# Substitutions in a nanobody directed at a nuclear transport factor 2-like protein

Target, a nuclear transport factor 2-like sequence from Comatulida: MTAANPDPSQLLAQQFTGYFYEKFQSNREQLAPLFEETSTMTFEGACFKGREQIMAKLMSLPMNMQRILSTADCQALDNTFFIVFIVGQVKSDDDHPHGFAETFLLKNVNGQISIMNSFFRLILHNV

Starting binder, a nanobody (VHH): EVQLVESGGGLVQAGGSLGLSCSASGLKSLLLEMGWYRQAPGKQREFVARIFLFGQTAYADTVKGRFTISRDNAKNTVYLQMNSLKPEDTAVYYCSSIDLDDNEYWGQGTLVTVSS

Predicted structure:
Amino acid sequence: MTAANPDPSQLLAQQFTGYFYEKFQSNREQLAPLFEETSTMTFEGACFKGREQIMAKLMSLPMNMQRILSTADCQALDNTFFIVFIVGQVKSDDDHPHGFAETFLLKNVNGQISIMNSFFRLILHNV
Amino acid sequence: EVQLVESGGGLVQAGGSLGLSCSASGLKSLLLEMGWYRQAPGKQREFVARIFLFGQTAYADTVKGRFTISRDNAKNTVYLQMNSLKPEDTAVYYCSSIDLDDNEYWGQGTLVTVSS
């Protein structure tokens, strides 16, 4: 008995998050082509617009940032736009791991995936 | 309507190299996985290599270090570079793909013959 086919966008999310976080850790500059001139990133409330500003922010983050675990959800809006929501833990140095949440709006143009929007937040203790 | 077309097969001497390509057309959905399988006469079809949308790869143990898979997403084309070929690599090589909707597609195959 096969279960109902999982949401096909979950497979896309698994492939995207695997790629993004691996490159972020090992070869972060290779993420630059994922962002367009019109892309926007909100990182801990600060806004970065365009590939140059976004990559400058990403490159400023600790190089030893390590994702310990994560889960991802994805919804296909249509064949072009996909929303990916990630919850996980991140650690650098000897600090206690911190939770994070991250959201991407992905755009597919003829097999080329770009990040149109992203949001990143650390999840610290209760507010 | 969806068609996968392999090319590049032929006769090559042992120790030689050969490159295969496979182009997909008629697609209605994003291809998440593209890959290669092979079938020698009288044997079952066996996995050779696959590549995911963002470039992660997997290889059969029998070809690791000798074969390299790559893809060009803009062209919906997958490639297989085969080096250090052995007579046991002789087979019909099939292109395959899986799209976002979990549909599986197969090409008609291209014959690779490796002579000793």
């Amino acid at each position: 008995m096969t279960a109902a086919n999982p949401d096909p966008s979950q497979l896309l999310a698994q492939q995207f998050t695997g790629y993004f976080y691996e490159k972020f850790q090992s070869n972060r500059e290779q993420l630059a082509p994922l962002f367009e001139e019109t892309s926007t990133m909100t990182f801990e409330g600060a806004c970065f617009k365009g590939r140059e500003q976004i990559m400058a922010k990403l490159m400023s983050l600790p190089m030893n940032m390590q994702r310990i675990l994560s889960t991802a959800d994805c919804q296909a809006l249509d064949n072009t736009f996909f929303i990916v929501f990630i919850v996980g833990q991140v650690k650098s140095d000897d600090d206690h791991p911190h939770g994070f949440a991250e959201t991407f709006l992905l755009k597919n143009v003829n097999g080329q995936i770009s990040i149109m929007n992203s949001f990143f937040r650390l999840i610290l203790h209760n507010v | 309507e969806v068609q996968l077309v392999e090319s590049g097969g032929g006769l090559v001497q042992a120790g030689g190299s050969l490159g295969l390509s496979c182009s997909a057309s008629g697609l209605k959905s994003l291809l998440l996985e593209m890959g290669w399988y092979r079938q020698a006469p009288g044997k079952q079809r066996e996995f050779v290599a696959r590549i995911f949308l963002f470039g992660q790869t997997a290889y059969a143990d029998t070809v690791k270090g000798r074969f390299t898979i790559s893809r060009d997403n803009a062209k919906n084309t997958v490639y297989l570079q085969m080096n250090s070929l052995k007579p046991e690599d002789t087979a019909v090589y099939y292109c395959s793909s899986i799209d976002l909707d979990d549909n599986e597609y197969w090409g008609q195959g291209t014959l690779v013959t490796v002579s000793s």

Residues are numbered sequentially along each chain, not by an antibody scheme. The target site combines helical residues P8, L12, Q15, F16 and Y19 with strand residues F82, N108 and I113. It is mostly nonpolar, although the Q15 and N108 amides can form hydrogen bonds, and all three binder CDR loops reach it.

Every structure and binding outcome described here is computed, not measured. Each variant is made from, and compared with, the best design so far, called the reference.

## L100->H

Binder L100, in CDR3, rests against target P8 and F82. In the prediction, L100->H is a large loss for binding. The variant cannot be placed reliably on the target, so its contacts are unknown. A polar imidazole is probably a poor partner for these hydrocarbon rings.

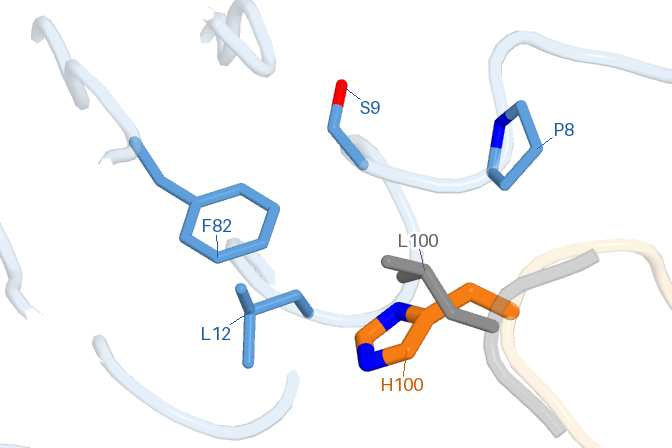
L100->H overlaid on the reference pose, with the old side chain gray, the new one orange and target P8, S9, L12 and F82 blue. Throughout, dashed lines are the polar contacts of just the one model drawn; the description keeps to bonds found in a majority of the models.

## L32->F + F54->N + L100->A + D101->Q

Binder L32 (CDR1) touches target L12 and makes a backbone hydrogen bond to Q15, while binder F54 (CDR2) lies against target Q15, F16, Y19 and I113. In CDR3, L100 meets target P8 and F82, and D101 grazes P8. If these substitutions are made, the binder is expected to bind far worse. No dependable pose emerges. Removing the nonpolar bulk of binder F54 and L100 is a plausible cause, but the individual effects cannot be separated.

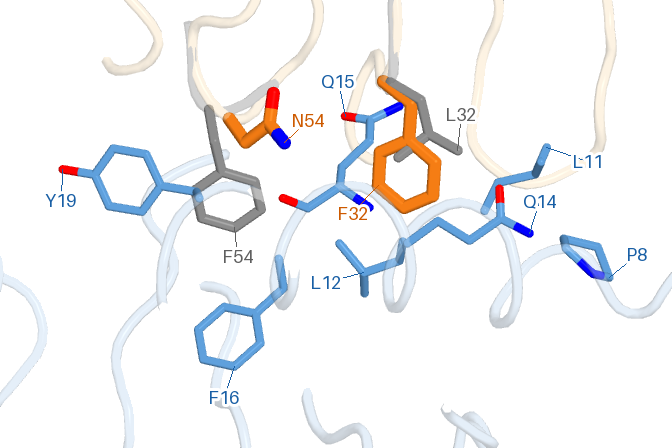
L32->F and F54->N overlaid on the reference pose, near target L12, Q15, F16 and Y19.

## L30->F + L32->Q + L53->M + L100->A

Binder leucines 30, 32, 53 and 100 contact, respectively, target N108; L12 and Q15; Q15 and I113; and P8 and F82. With all four replaced, the binder is predicted to hold the target much less firmly. Its position is uncertain, and no single substitution can be blamed, though the leucines together seem to supply important packing.

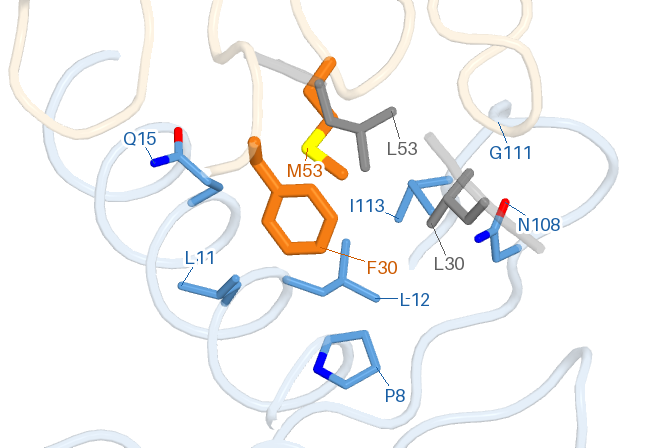
L53->M and L30->F with target L12, Q15, N108 and I113.

## L53->G

Binder L53, in CDR2, leans on target I113 and hydrogen-bonds through its backbone to target Q15. The modelled L53->G complex is far weaker than the reference and has no well-defined geometry. Glycine retains the backbone groups needed for the hydrogen bond, so lost side-chain packing or a more flexible loop is the likelier cause.

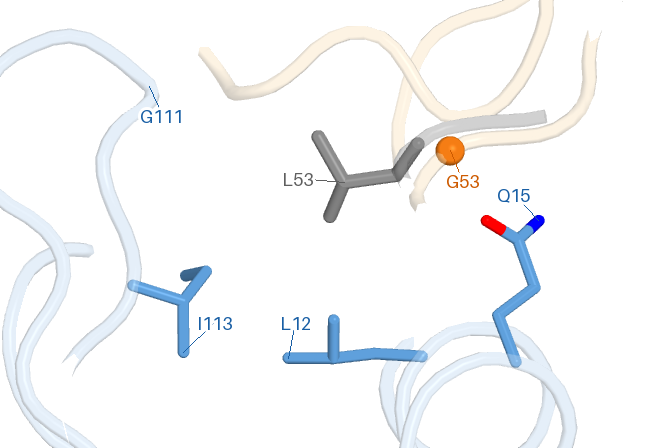
L53->G overlaid on the reference pose, near target L12, Q15, G111 and I113.

## L100->K

Lysine replaces the CDR3 leucine that contacts target P8 and F82. On making L100->K, predicted binding falls sharply. No trustworthy pose results, and the cost presumably comes from bringing a charge against a nonpolar patch.

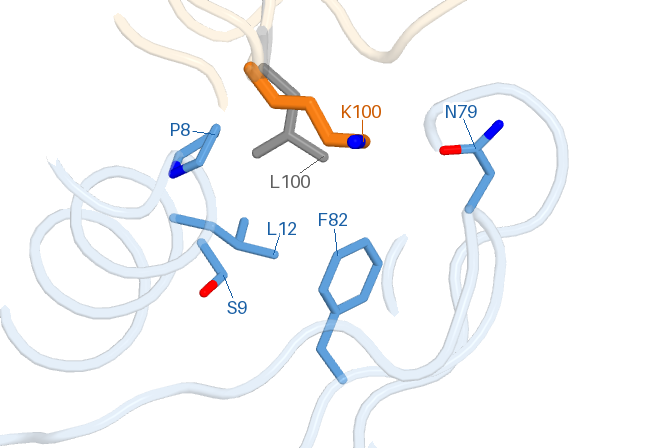
L100->K overlaid on the reference pose, near target P8, L12, N79 and F82.

## L30->M

Binder L30, in CDR1, sits against target N108. By computation, L30->M is a loss for binding, and the new contacts cannot be assigned. Methionine is also nonpolar, which suggests that shape matters here: a longer, flexible chain may fit less well than a compact, branched one.

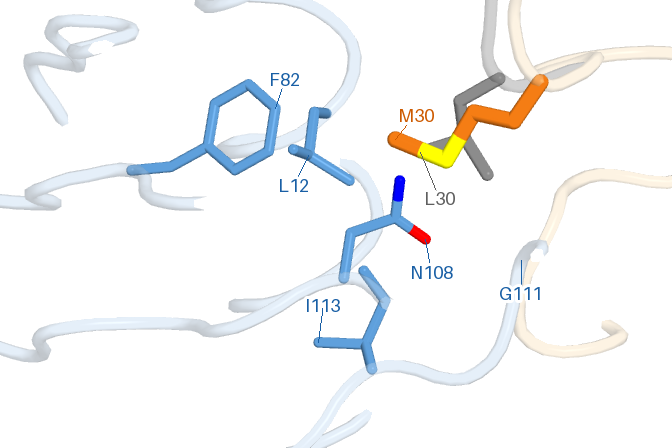
L30->M with target L12, F82, N108 and I113.

## L30->R

The same binder leucine, beside target N108, becomes arginine. If L30->R is made, the binder is predicted to bind much worse. The pose is unresolved, but arginine adds both length and charge, which may explain why it fares worse than methionine.

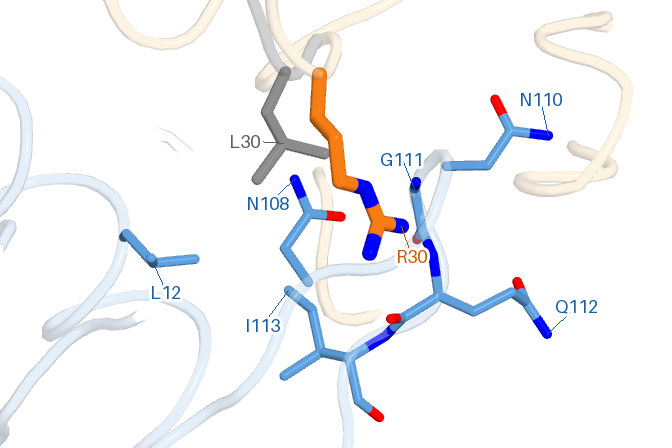
L30->R overlaid on the reference pose, near target L12, N108, G111 and I113.

## L32->R

Binder L32 contacts target L12, and its backbone bonds to target Q15. With L32->R, the modelled binder holds the target far less firmly and has no reliable placement. A strongly hydrated guanidinium group probably cannot replace leucine against the nonpolar face of the helix.

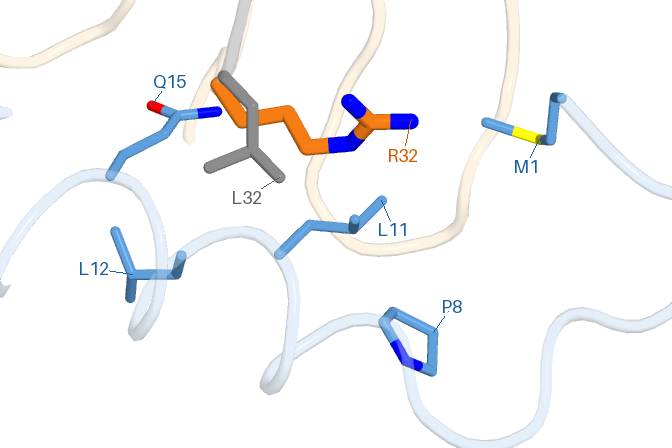
L32->R with target P8, L11, L12 and Q15.

## L32->K

Lysine takes the place of binder L32, next to target L12 and Q15. The L32->K complex is computed to be much weaker than the reference, again without a credible pose. The agreement between lysine and arginine points to their shared charge or length as the problem.

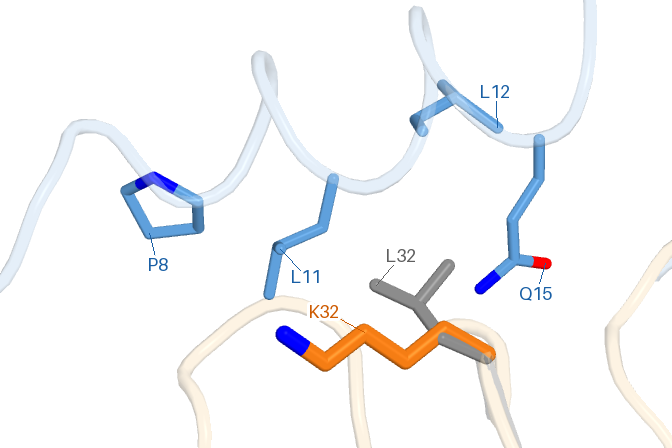
L32->K overlaid on the reference pose, near target P8, L11, L12 and Q15.

## L30->T

Binder L30, which lies against target N108, becomes a smaller residue bearing a hydroxyl. On making L30->T, predicted binding stays about level, and the starting design remains the reference. T30 hydrogen-bonds to target N108 and touches G111, while binder L32 exchanges its backbone hydrogen bond to target Q15 for a packing contact. The gains and losses appear to cancel, suggesting that a compact polar residue can fit here.

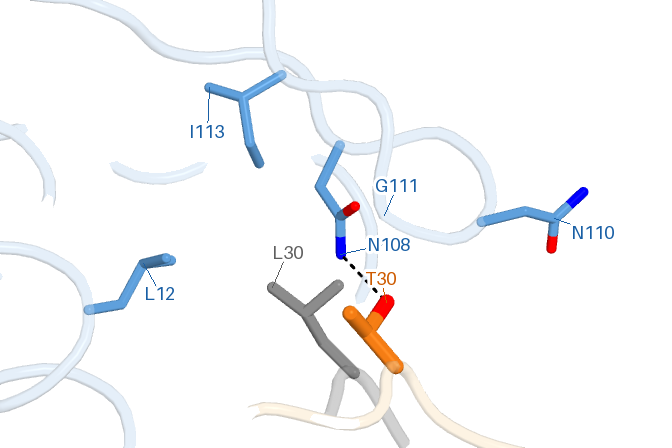
L30->T with target L12, N108, G111 and I113.

## D102->G

Binder D102, in CDR3, has no persistent contact with the target. As modelled, D102->G is a gain for binding, and this variant becomes the reference. G102 only brushes target P8, so direct contacts do not explain the gain. Removing a charge near a nonpolar surface, or letting the loop adjust, may contribute.

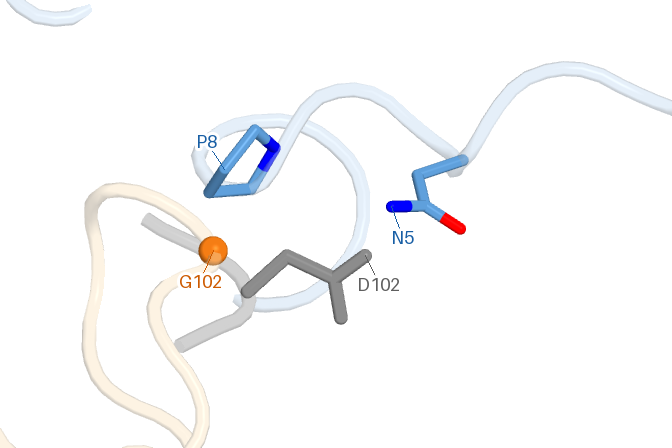
D102->G with target N5 and P8.

## L30->I + L32->P + F52->Y + L53->N

In the new reference, binder L30 touches target L12 and N108, and binder L32 touches target P8 and L12 and bonds to Q15. In CDR2, F52 meets target Q15, and L53 meets target Q15 and I113. If these substitutions are made, binding is expected to be far worse. No convincing pose is found. Proline's backbone constraints and the polarity of N53 are both candidate causes, but neither is tested alone.

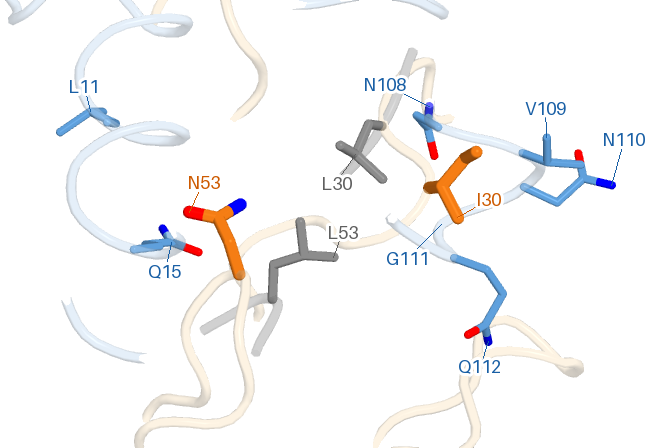
L53->N and L30->I overlaid on the reference pose, near target L11, Q15, N108 and G111.

## F54->L

The ring of binder F54 nestles among target Q15, F16, Y19 and I113. With F54->L, the predicted hold on the target is much weaker, and the binder's placement becomes uncertain. Nonpolar character alone seems insufficient: this aromatic-lined patch probably needs the larger, flat surface of a ring.

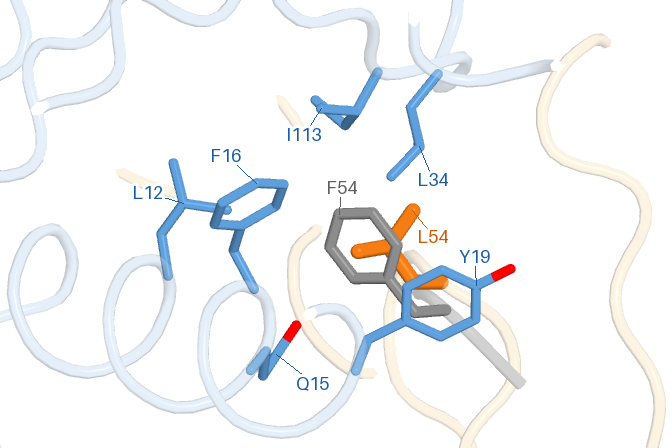
F54->L with target Q15, F16, Y19 and I113.

## L30->P

Proline replaces binder L30, which contacts target L12 and N108. The computed L30->P complex is far less tight than the reference and lacks a dependable geometry. Since the small threonine is tolerated in the starting design, distortion of the CDR1 backbone is a likelier explanation than reduced size.

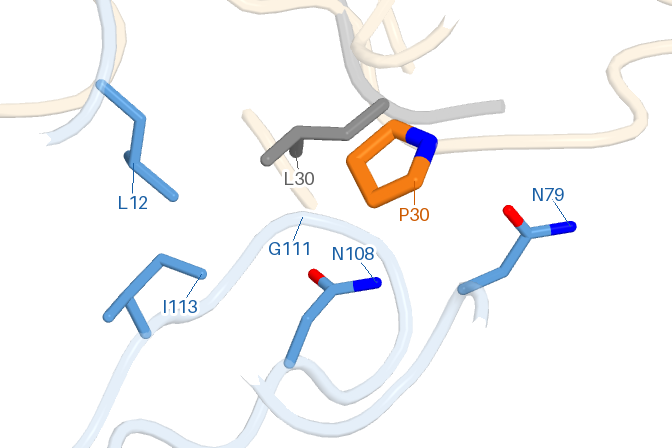
L30->P with target L12, N79, N108 and I113.

## I98->Y

Binder I98, in CDR3, makes no lasting contact with the target. On making I98->Y, predicted binding rises, and the substitution joins D102->G in the reference. Y98 lies against target N5, P8 and L11 and hydrogen-bonds to the backbone of target P6. Binder L32 also gains contact with target L11. Tyrosine apparently reaches the start of the target helix where isoleucine cannot, offering both a ring for packing and a polar tip.

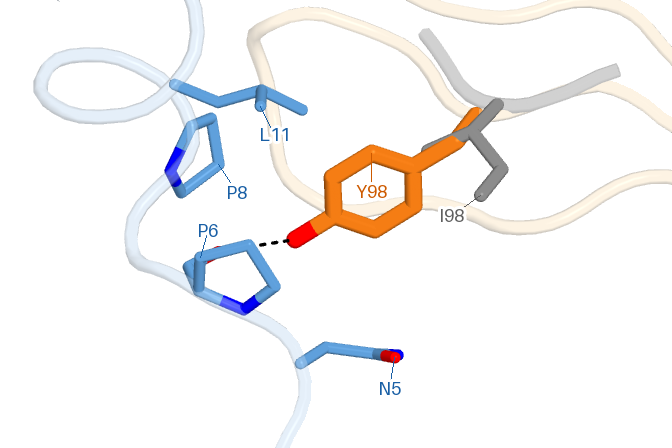
I98->Y with target N5, P6, P8 and L11.

## K28->T

Binder K28, in CDR1, forms a backbone hydrogen bond to target N79. In the prediction, K28->T makes little difference to binding, and the reference is unchanged. T28 keeps the same bond, consistent with a main-chain interaction that depends little on the side chain.

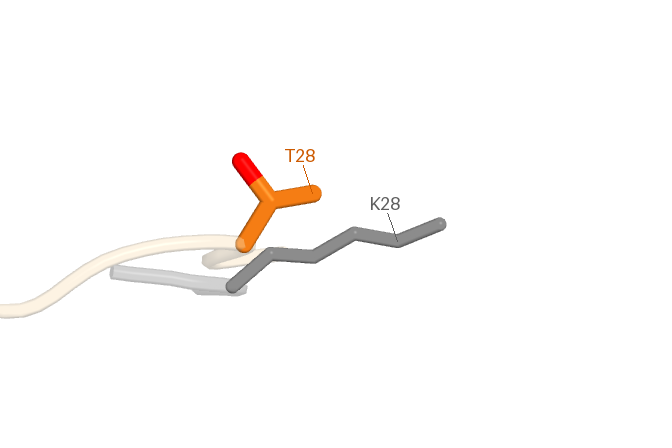
K28->T, with no target residue near enough to be drawn.

## L100->K

In the reference carrying Y98 and G102, binder L100 contacts target P8, L12 and F82. If L100->K is made here, the binder is expected to bind worse. K100 touches target N79 and F82 and hydrogen-bonds to N79, but the contacts with P8 and L12 are gone. The new bond apparently does not repay the lost nonpolar packing. The penalty is smaller than in the starting design, perhaps because Y98 helps hold CDR3 in place.

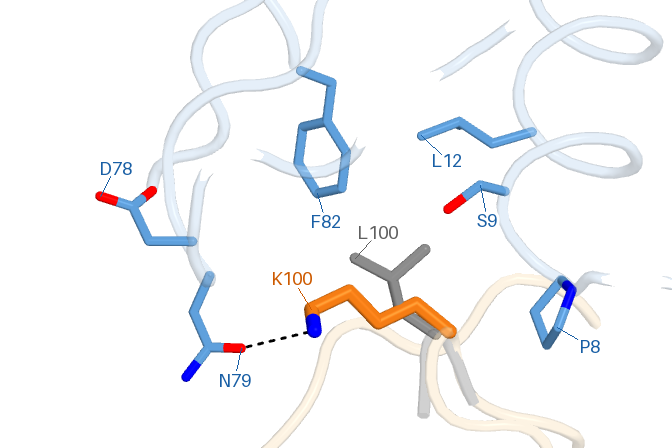
L100->K with target P8, L12, N79 and F82.

## K28->T + L31->I + E33->M + L100->F

In CDR1, K28 bonds through its backbone to target N79, while L31 and E33 have no stable target contacts. Binder L100 rests on target P8, L12 and F82. With these substitutions, the binder is predicted to hold the target more firmly, and all are carried forward.

F100 spreads across target P8, S9, L12, C74, A76 and F82, bridging helix and sheet. Binder T28 keeps the backbone bond, I31 still makes no stable contact, and M33 skims target N5, P6 and L11. Elsewhere, binder L30 gains contact with target F82, and binder Q56 loses its hydrogen bond to the backbone of target Q15. The broader packing of F100 is a plausible contributor, but no variant isolates it, so the gain belongs to the combination.

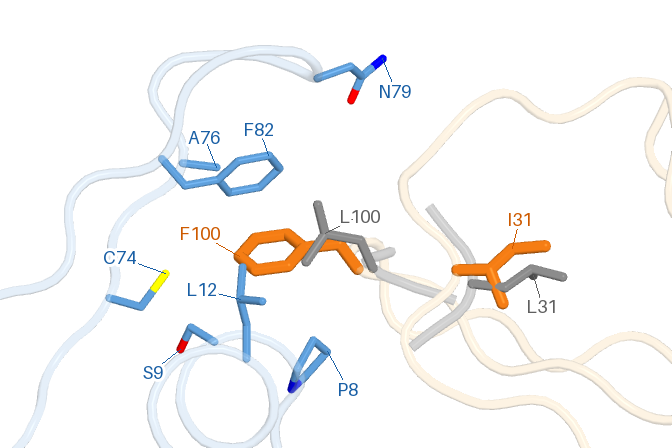
L100->F and L31->I with target P8, L12, C74, A76 and F82.

## The resulting design

The best design overall carries K28->T + L31->I + E33->M + I98->Y + L100->F + D102->G. It is predicted to bind far better than the starting nanobody. Its interface is modelled with confidence and also includes binder E104 and framework W106, both against target T2.

Final sequence: EVQLVESGGGLVQAGGSLGLSCSASGLTSLILMMGWYRQAPGKQREFVARIFLFGQTAYADTVKGRFTISRDNAKNTVYLQMNSLKPEDTAVYYCSSYDFDGNEYWGQGTLVTVSS

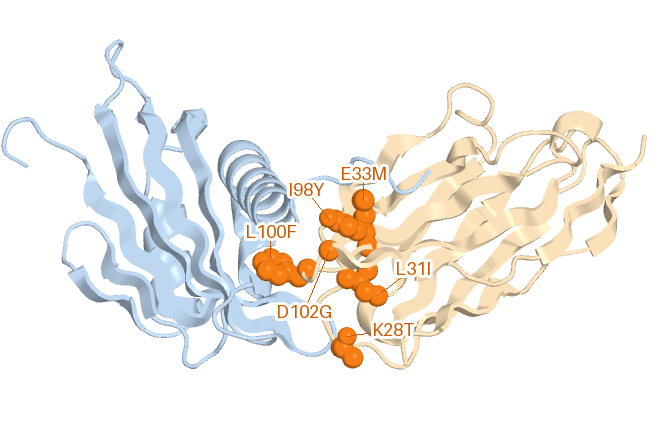
The whole final complex, with the target pale blue, the binder pale orange and side chains that differ from the start shown as orange spheres.

## What the target asks of a binder

The predictions favor a largely nonpolar binding surface built around aromatic residues. Binder F54 fits beside target F16, Y19 and I113, where even leucine falls short. Binder Y98 reaches target N5, P8 and L11 and bonds to the P6 backbone. Position 100 needs a sizeable nonpolar side chain against target P8, L12 and F82, and is phenylalanine in the best combination.

Around these, binder L32 and L53 are best retained, and F52 and the L53 backbone engage target Q15. Position 30 suits a compact, uncharged residue, either leucine or threonine. Glycine is preferred to aspartate at 102, while position 28 accepts lysine or threonine.

The changes to avoid are positive charge at binder positions 30, 32 and 100, histidine at 100, methionine or proline at 30, glycine at 53, and loss of the ring at 54. In these models, a new hydrogen bond accompanies a gain when it comes with added packing, but not when it replaces a leucine's nonpolar contacts.